# Designing a nanobody against a DUF952 domain-containing protein

The target is a DUF952 domain-containing protein from an Actinomycetes bacterium.

Target sequence: MSNARPVDDAPHDDAPRDRATMFHMAEREEWEAAATDHAYAPGAYAAESFVHCSYREQLAGVYQRYYAGRDDLVVLEIDRKVLESLVGAALVIDEASTATGERFPHVYAPLPHAAVRVVRDLDWFR

Starting nanobody, numbered sequentially along the chain: QVQLQESGGGSVQAGGSLTLSCAASGYTDGINVLGWFRQAPGKENEGVAAIIIKTNKQTYADSVKGRFTISRDNAKDTVYLRMNSLKPEDTAIYYCASLPYDPSTKGYYWYWGQGTQVTVSS

The predicted pose of the binder on its target:
């Protein structure tokens, strides 16, 4: 055949397409309580030393794996470049999940409010 | 409150090595991150290396991986940045920085040293 097939038979690309925008699923009450804080530090940050983040295409899987059935969350849309300028690029690291091997952005500092561009409800990423 | 004192800056030829030190004093309990940022003329601050205190994990910006090594001494009061294979683009003021938790304000705030100049000539 003179024509290459469309890429529809290629291995599907689980790698993020847009790595400039990151997301964090936050408990609404915890996020709102941090409104006057210098930066948002979710409770898990104290235990794990990093904030769990994801790329846009990872949101549905993260919700289903870790948050299924919850409706008390918001999604923080984070500008990676602004975040890196505030906390340092060395603290924003793509790392493999031990559960799946999938790579997620981890932030080894609280999230500055200035790095959060938009706060979105859960229905937004459907 | 945390006080940070850097030392070890200076001039070196390309390919050379330097080691920076940062002594942390004052209130050092509750520090979450100790690390190094740098600022070159006309450029934004760049976080180059950090230690995550709870886990002792070392992290690096891509621009310095394989050339720079961050370490902390066992007393937890001093952090070092060993810089090998230095390039002219590593020329910058290097700042030690810490991220303590302040229980009185329930906040995390970056504290910075005064900076130490590193100059790498070709």
């Amino acid at each position: 055949m003179s024509n290459a097939r469309p890429v529809d038979d290629a291995p599907h690309d689980d790698a993020p397409r847009d790595r400039a925008t990151m997301f964090h699923m936050a408990e609404r009450e915890e996020w709102e309580a941090a409104a006057t804080d210098h930066a948002y530090a979710p409770g898990a940050y104290a235990a794990e030393s990093f904030v769990h983040c994801s790329y846009r295409e990872q949101l549905a899987g993260v919700y289903q794996r870790y948050y299924a059935g919850r409706d008390d969350l918001v999604v923080l849309e984070i500008d990676r470049k602004v975040l890196e300028s505030l906390v340092g690029a060395a603290l924003v690291i793509d790392e493999a999940s031990t559960a799946t091997g999938e790579r997620f952005p981890h932030v080894y500092a609280p999230l500055p409010h200035a790095a959060v561009r938009v706060v979105r409800d859960l229905d937004w990423f459907r | 409150q945390v006080q940070l004192q850097e030392s070890g800056g200076g001039s070196v030829q390309a390919g050379g090595s330097l080691t920076l030190s940062c002594a942390a004093s004052g209130y050092t309990d509750g520090i979450n991150v100790l690390g190094w940022f740098r600022q070159a003329p006309g450029k934004e601050n760049e976080g180059v290396a950090a230690i995550i205190i709870k886990t002792n994990k070392q992290t690096y910006a891509d621009s310095v991986k394989g050339r720079f090594t961050i370490s902390r001494d066992n007393a937890k009061d001093t952090v070092y940045l060993r810089m090998n294979s230095l390039k002219p683009e590593d020329t910058a003021i290097y700042y030690c920085a810490s991220l303590p938790y302040d229980p009185s304000t329930k906040g995390y705030y970056w504290y910075w040293g005064q900076g130490t100049q590193v100059t790498v000539s070709s």

All structures and binding effects described here are predicted by computation, and none is measured in a laboratory.

## The three binding loops

What happens with T55S + L99V, which shortens one side chain in CDR2 and another in CDR3? Predicted affinity decreases sharply. The binder's Thr55 has no lasting contact, whereas its Leu99 rests against target Ala109. The mutant cannot be placed reliably on the target, and neither swap can be blamed alone.

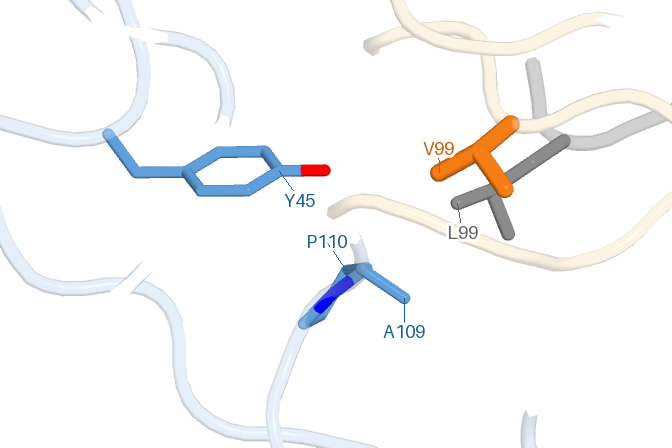
L99V near target Tyr45, Ala109 and Pro110, with the old side chain gray, the new one orange and target residues blue. Throughout, dashed lines are the polar contacts of just the one model drawn; only those that persist from model to model count as bonds in the text.

How does CDR2 respond to an aromatic ring, through T59Y? The mutant ranks far lower. The binder's Thr59 hydrogen-bonds to the backbone of target Ala90 and lies against target Ile93. With tyrosine, no convincing complex emerges, perhaps because the ring is too bulky and carries its hydroxyl too far out.

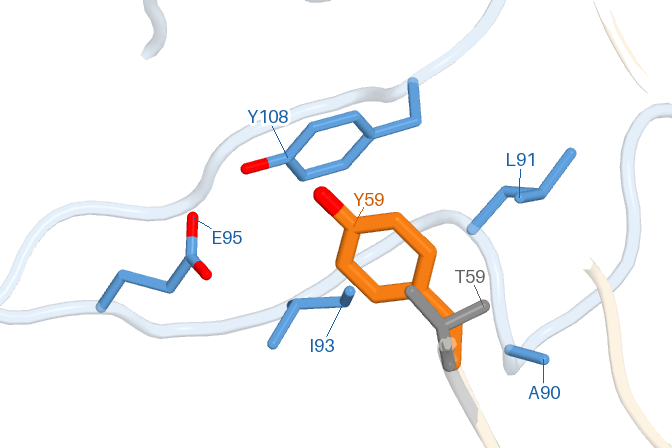
T59Y laid onto the baseline pose, near target Ala90, Leu91 and Ile93.

What about V33G + K57G, which puts glycines in CDR1 and CDR2? This is a much poorer predicted binder, with no dependable pose. The swaps remove Val33's hydrophobic contact with target Leu91, along with Lys57's salt bridge to target Glu95 and its contact with target Tyr108. Glycine may also loosen the loops.

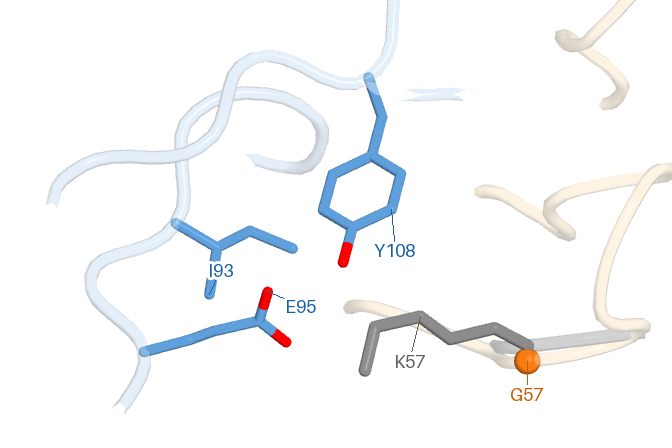
K57G laid onto the baseline pose, near target Ile93, Glu95 and Tyr108.

Does lengthening a CDR1 amide by one carbon, N32Q, matter? Predicted affinity increases greatly, and this mutant replaces the starting design as the baseline. Both asparagine and glutamine only graze target Tyr45, so the contacts do not explain the gain.

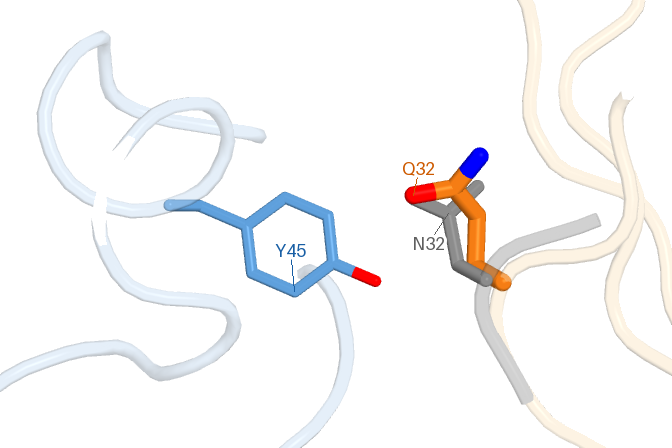
N32Q beside target Tyr45.

## Along CDR2 and across to CDR3

How does this baseline take K57T + L99V, a pair of shorter, branched side chains? The mutant is predicted to bind far more weakly. Thr57 keeps neither of lysine's partners, target Glu95 and Tyr108, and Val99 meets target Pro110 instead of Ala109. The nanobody also shifts, separating its Val33 from target Leu91 and its Phe37 from target Gly88, and breaking Lys54's hydrogen bond to the backbone of target Ala46.

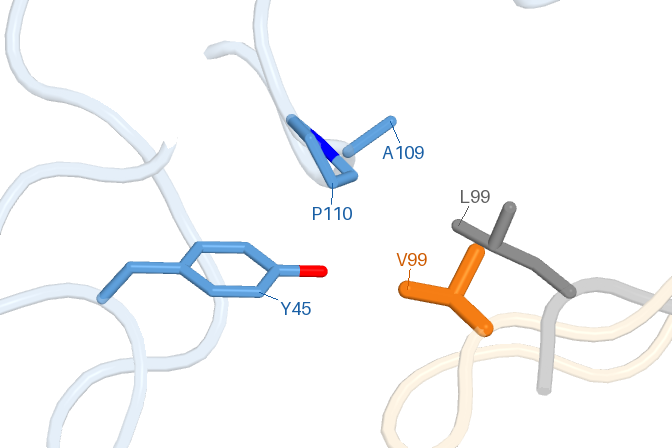
L99V with target Tyr45, Ala109 and Pro110.

What follows from T55P + Y108H, in CDR2 and CDR3? The mutant ranks lower. The binder's own Tyr108 lies against target Ala41, Tyr45 and Pro110, while its Thr55 brushes target Ser49. Neither replacement holds a contact, and the smaller, more polar histidine may suit that largely nonpolar patch less well. Elsewhere, contacts rearrange: target Leu91, for example, trades binder Ala50 for Ile52.

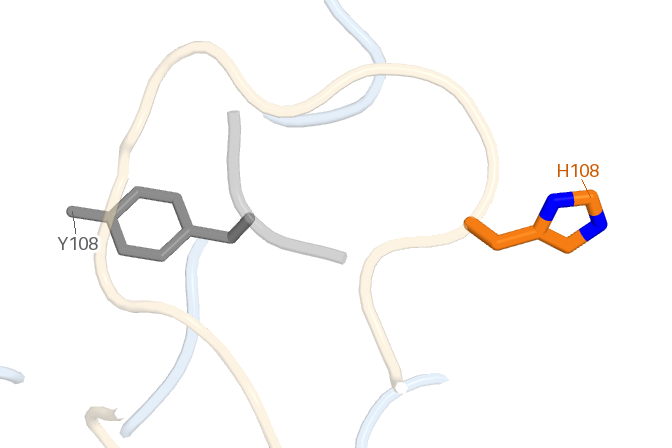
Y108H with the old binder laid onto the new pose and no target residue close enough to draw.

Does it matter if N56G removes a CDR2 side chain? Predicted affinity decreases. Neither residue engages the target steadily, and binder Leu99 even gains contact with target Pro110. The contacts offer no explanation, though extra loop flexibility is a possibility.

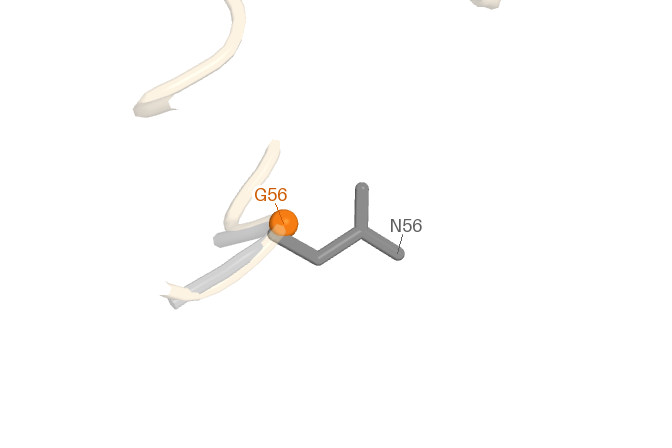
N56G, with no target residue close enough to draw.

What does K57N do by itself? It is far inferior by the score, and the mutant has no reliable placement. Asparagine is neutral and short, so it cannot form the salt bridge to target Glu95 and probably covers less of target Tyr108. This lone swap shows that Lys57 matters in its own right.

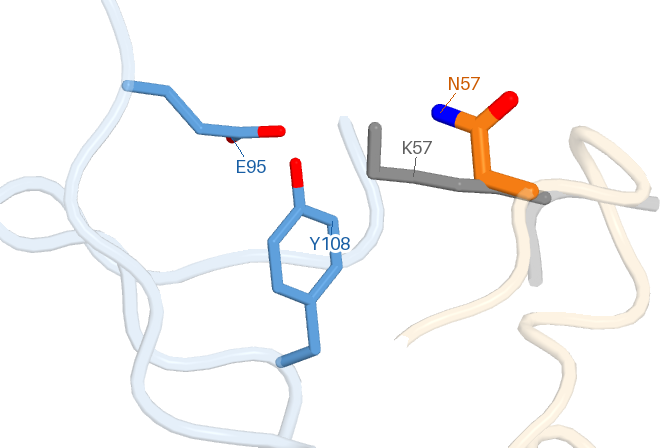
K57N laid onto the baseline pose, near target Glu95 and Tyr108.

What if I52F + Y108S adds a ring to CDR2 and takes one from CDR3? The mutant ranks much lower. In the baseline, binder Ile52 leans on target Tyr108, and binder Tyr108 covers target Ala41, Tyr45 and Pro110. Phenylalanine may crowd the first site and serine may leave the second bare, but the mutant's pose is too uncertain to tell.

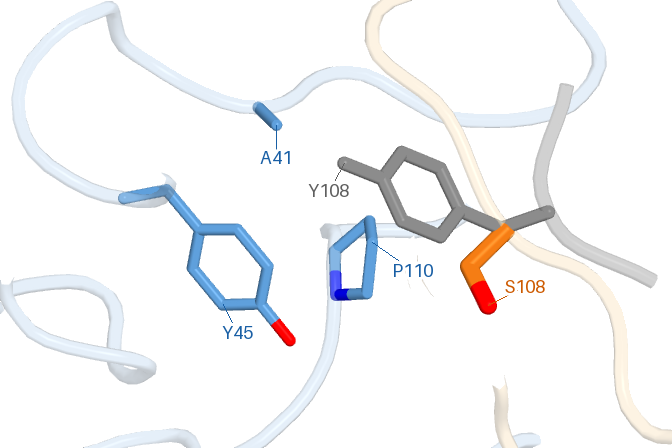
Y108S with target Ala41, Tyr45 and Pro110.

## CDR3 and the neighboring loops

How do two positive charges in CDR3, Y101K + G107R, fare? The mutant is predicted to bind more tightly and becomes the baseline. Gly107 has no stable partner, but Arg107 lies against Asp37 in a target loop and forms a salt bridge with it. Position 101 makes no lasting contact before or after. The new charge pair is a plausible cause, although the swaps are not tested separately.

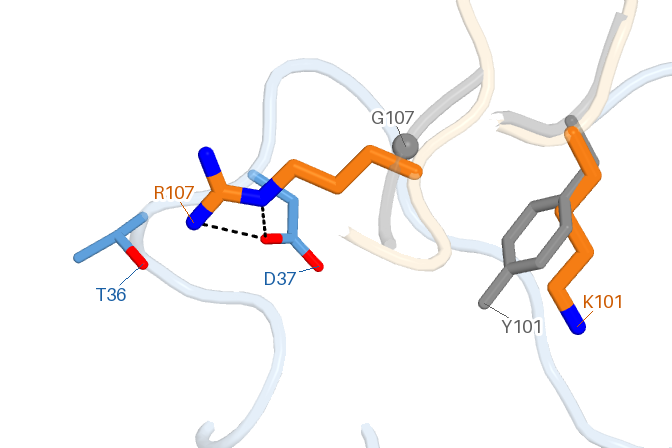
Y101K + G107R with target Thr36 and Asp37.

What comes of K57M + R107N, which puts neutral residues in CDR2 and CDR3? Predicted affinity decreases steeply. Met57 settles against target Ile93 instead of Glu95 and Tyr108, and Asn107 lets go of target Asp37, so both salt bridges disappear. Binder Gly47 and Lys54 also lose hydrogen bonds to the target backbone. New bonds from binder Gln32 to target Tyr45 and Ser49 apparently cannot compensate.

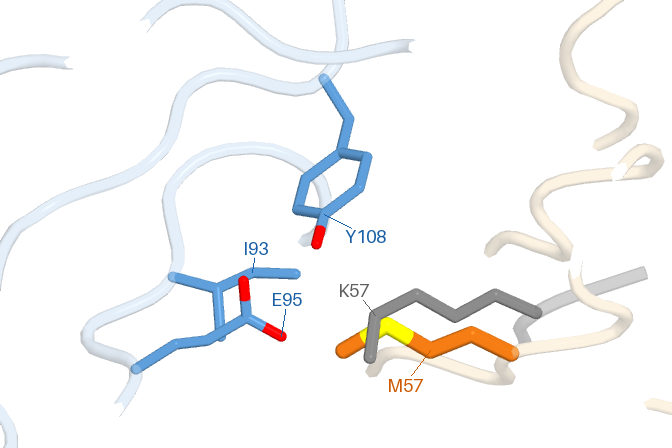
K57M with target Ile93, Glu95 and Tyr108.

Does moving a side-chain branch in CDR3, L99I, make a difference? The result is a far poorer predicted binder. Leucine sits against target Ala109, whereas isoleucine only skims it and target Leu91, Tyr108 and Pro110. Some contacts appear elsewhere, but binder Arg107 loses its salt bridge to target Asp37, and binder Gly47 its backbone bond to target Ala90. Branching next to the backbone may fit poorly here, which would agree with both mutants containing L99V.

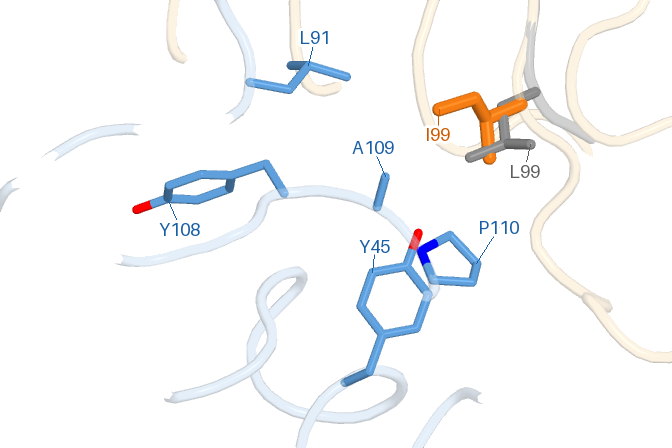
L99I among target Tyr45, Leu91, Tyr108, Ala109 and Pro110.

What does a ring in CDR1, Q32F, bring? The mutant ranks lower. Phe32 presses against target Tyr45 and Ala46, where glutamine only grazes Tyr45. However, binder Lys54 trades its hydrogen bond to target Ala46 for contact with Ala47, Leu99 leaves target Ala109, and Arg107 fits less closely against target Asp37. The local gain seems to come at the other loops' expense.

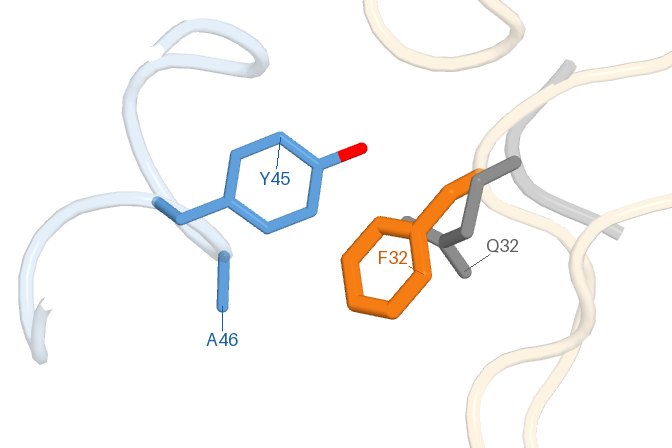
Q32F beside target Tyr45 and Ala46.

And P100N, which replaces a proline in CDR3? Predicted affinity increases, and the swap joins the baseline. Neither residue has a persistent target contact, so the reason is unclear. Releasing proline's backbone constraint might help the loop settle.

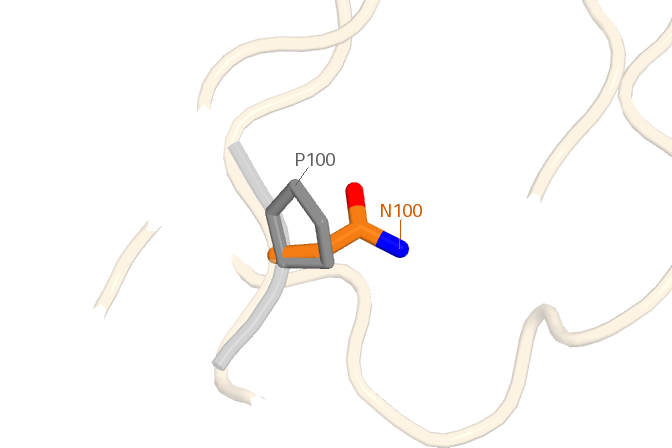
P100N, with no target residue near enough to show.

How does A50I + R107Y, in CDR2 and CDR3, compare? It is predicted to bind much more weakly, and no trustworthy pose emerges. Binder Ala50 touches target Leu91, where isoleucine may be too large, and tyrosine cannot reproduce Arg107's salt bridge to target Asp37. Either swap, or both, could be responsible.

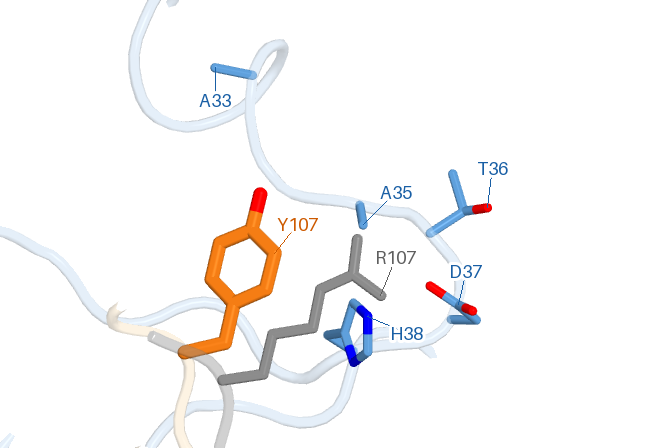
R107Y near target Thr36, Asp37 and His38.

## The whole interface

The best design carries N32Q + P100N + Y101K + G107R. It ranks far higher than the start, and its interface is predicted with confidence.

Final sequence: QVQLQESGGGSVQAGGSLTLSCAASGYTDGIQVLGWFRQAPGKENEGVAAIIIKTNKQTYADSVKGRFTISRDNAKDTVYLRMNSLKPEDTAIYYCASLNKDPSTKRYYWYWGQGTQVTVSS

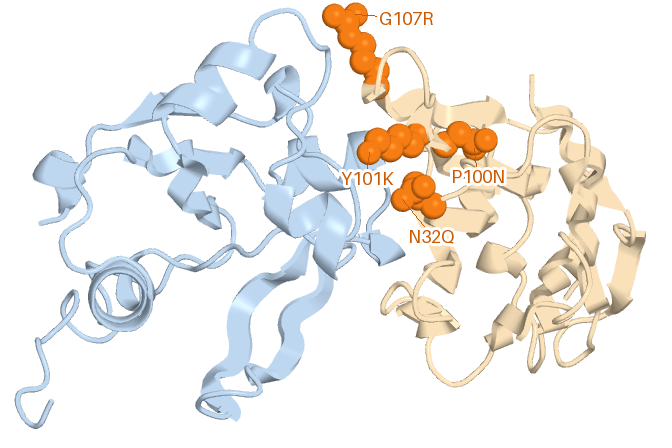
The final complex, with the target pale blue, the binder pale orange and side chains that differ from the start as orange spheres.

The predictions favor long, positive side chains opposite the target's acidic residues: Lys57 for target Glu95 and, on less direct evidence, Arg107 for target Asp37. They also favor keeping the nonpolar contacts, with binder Val33, Ala50 and Trp110 around target Leu91, Phe37 against target Val87 and Gly88, Ile52 against target Tyr108, and Leu99 against target Ala109. The binder's Tyr108 supplies a broad ring for target Ala41, Tyr45 and Pro110, while its Gly47, Lys54 and compact Thr59 hydrogen-bond to the target backbone.

In the binder, the predictions argue against neutralizing position 57, placing rings at 32 or 59, branching near the backbone at 99 and, more tentatively, shrinking 108. They also prefer the amides Gln32, Asn56 and Asn100, so residues with little or no target contact still deserve attention.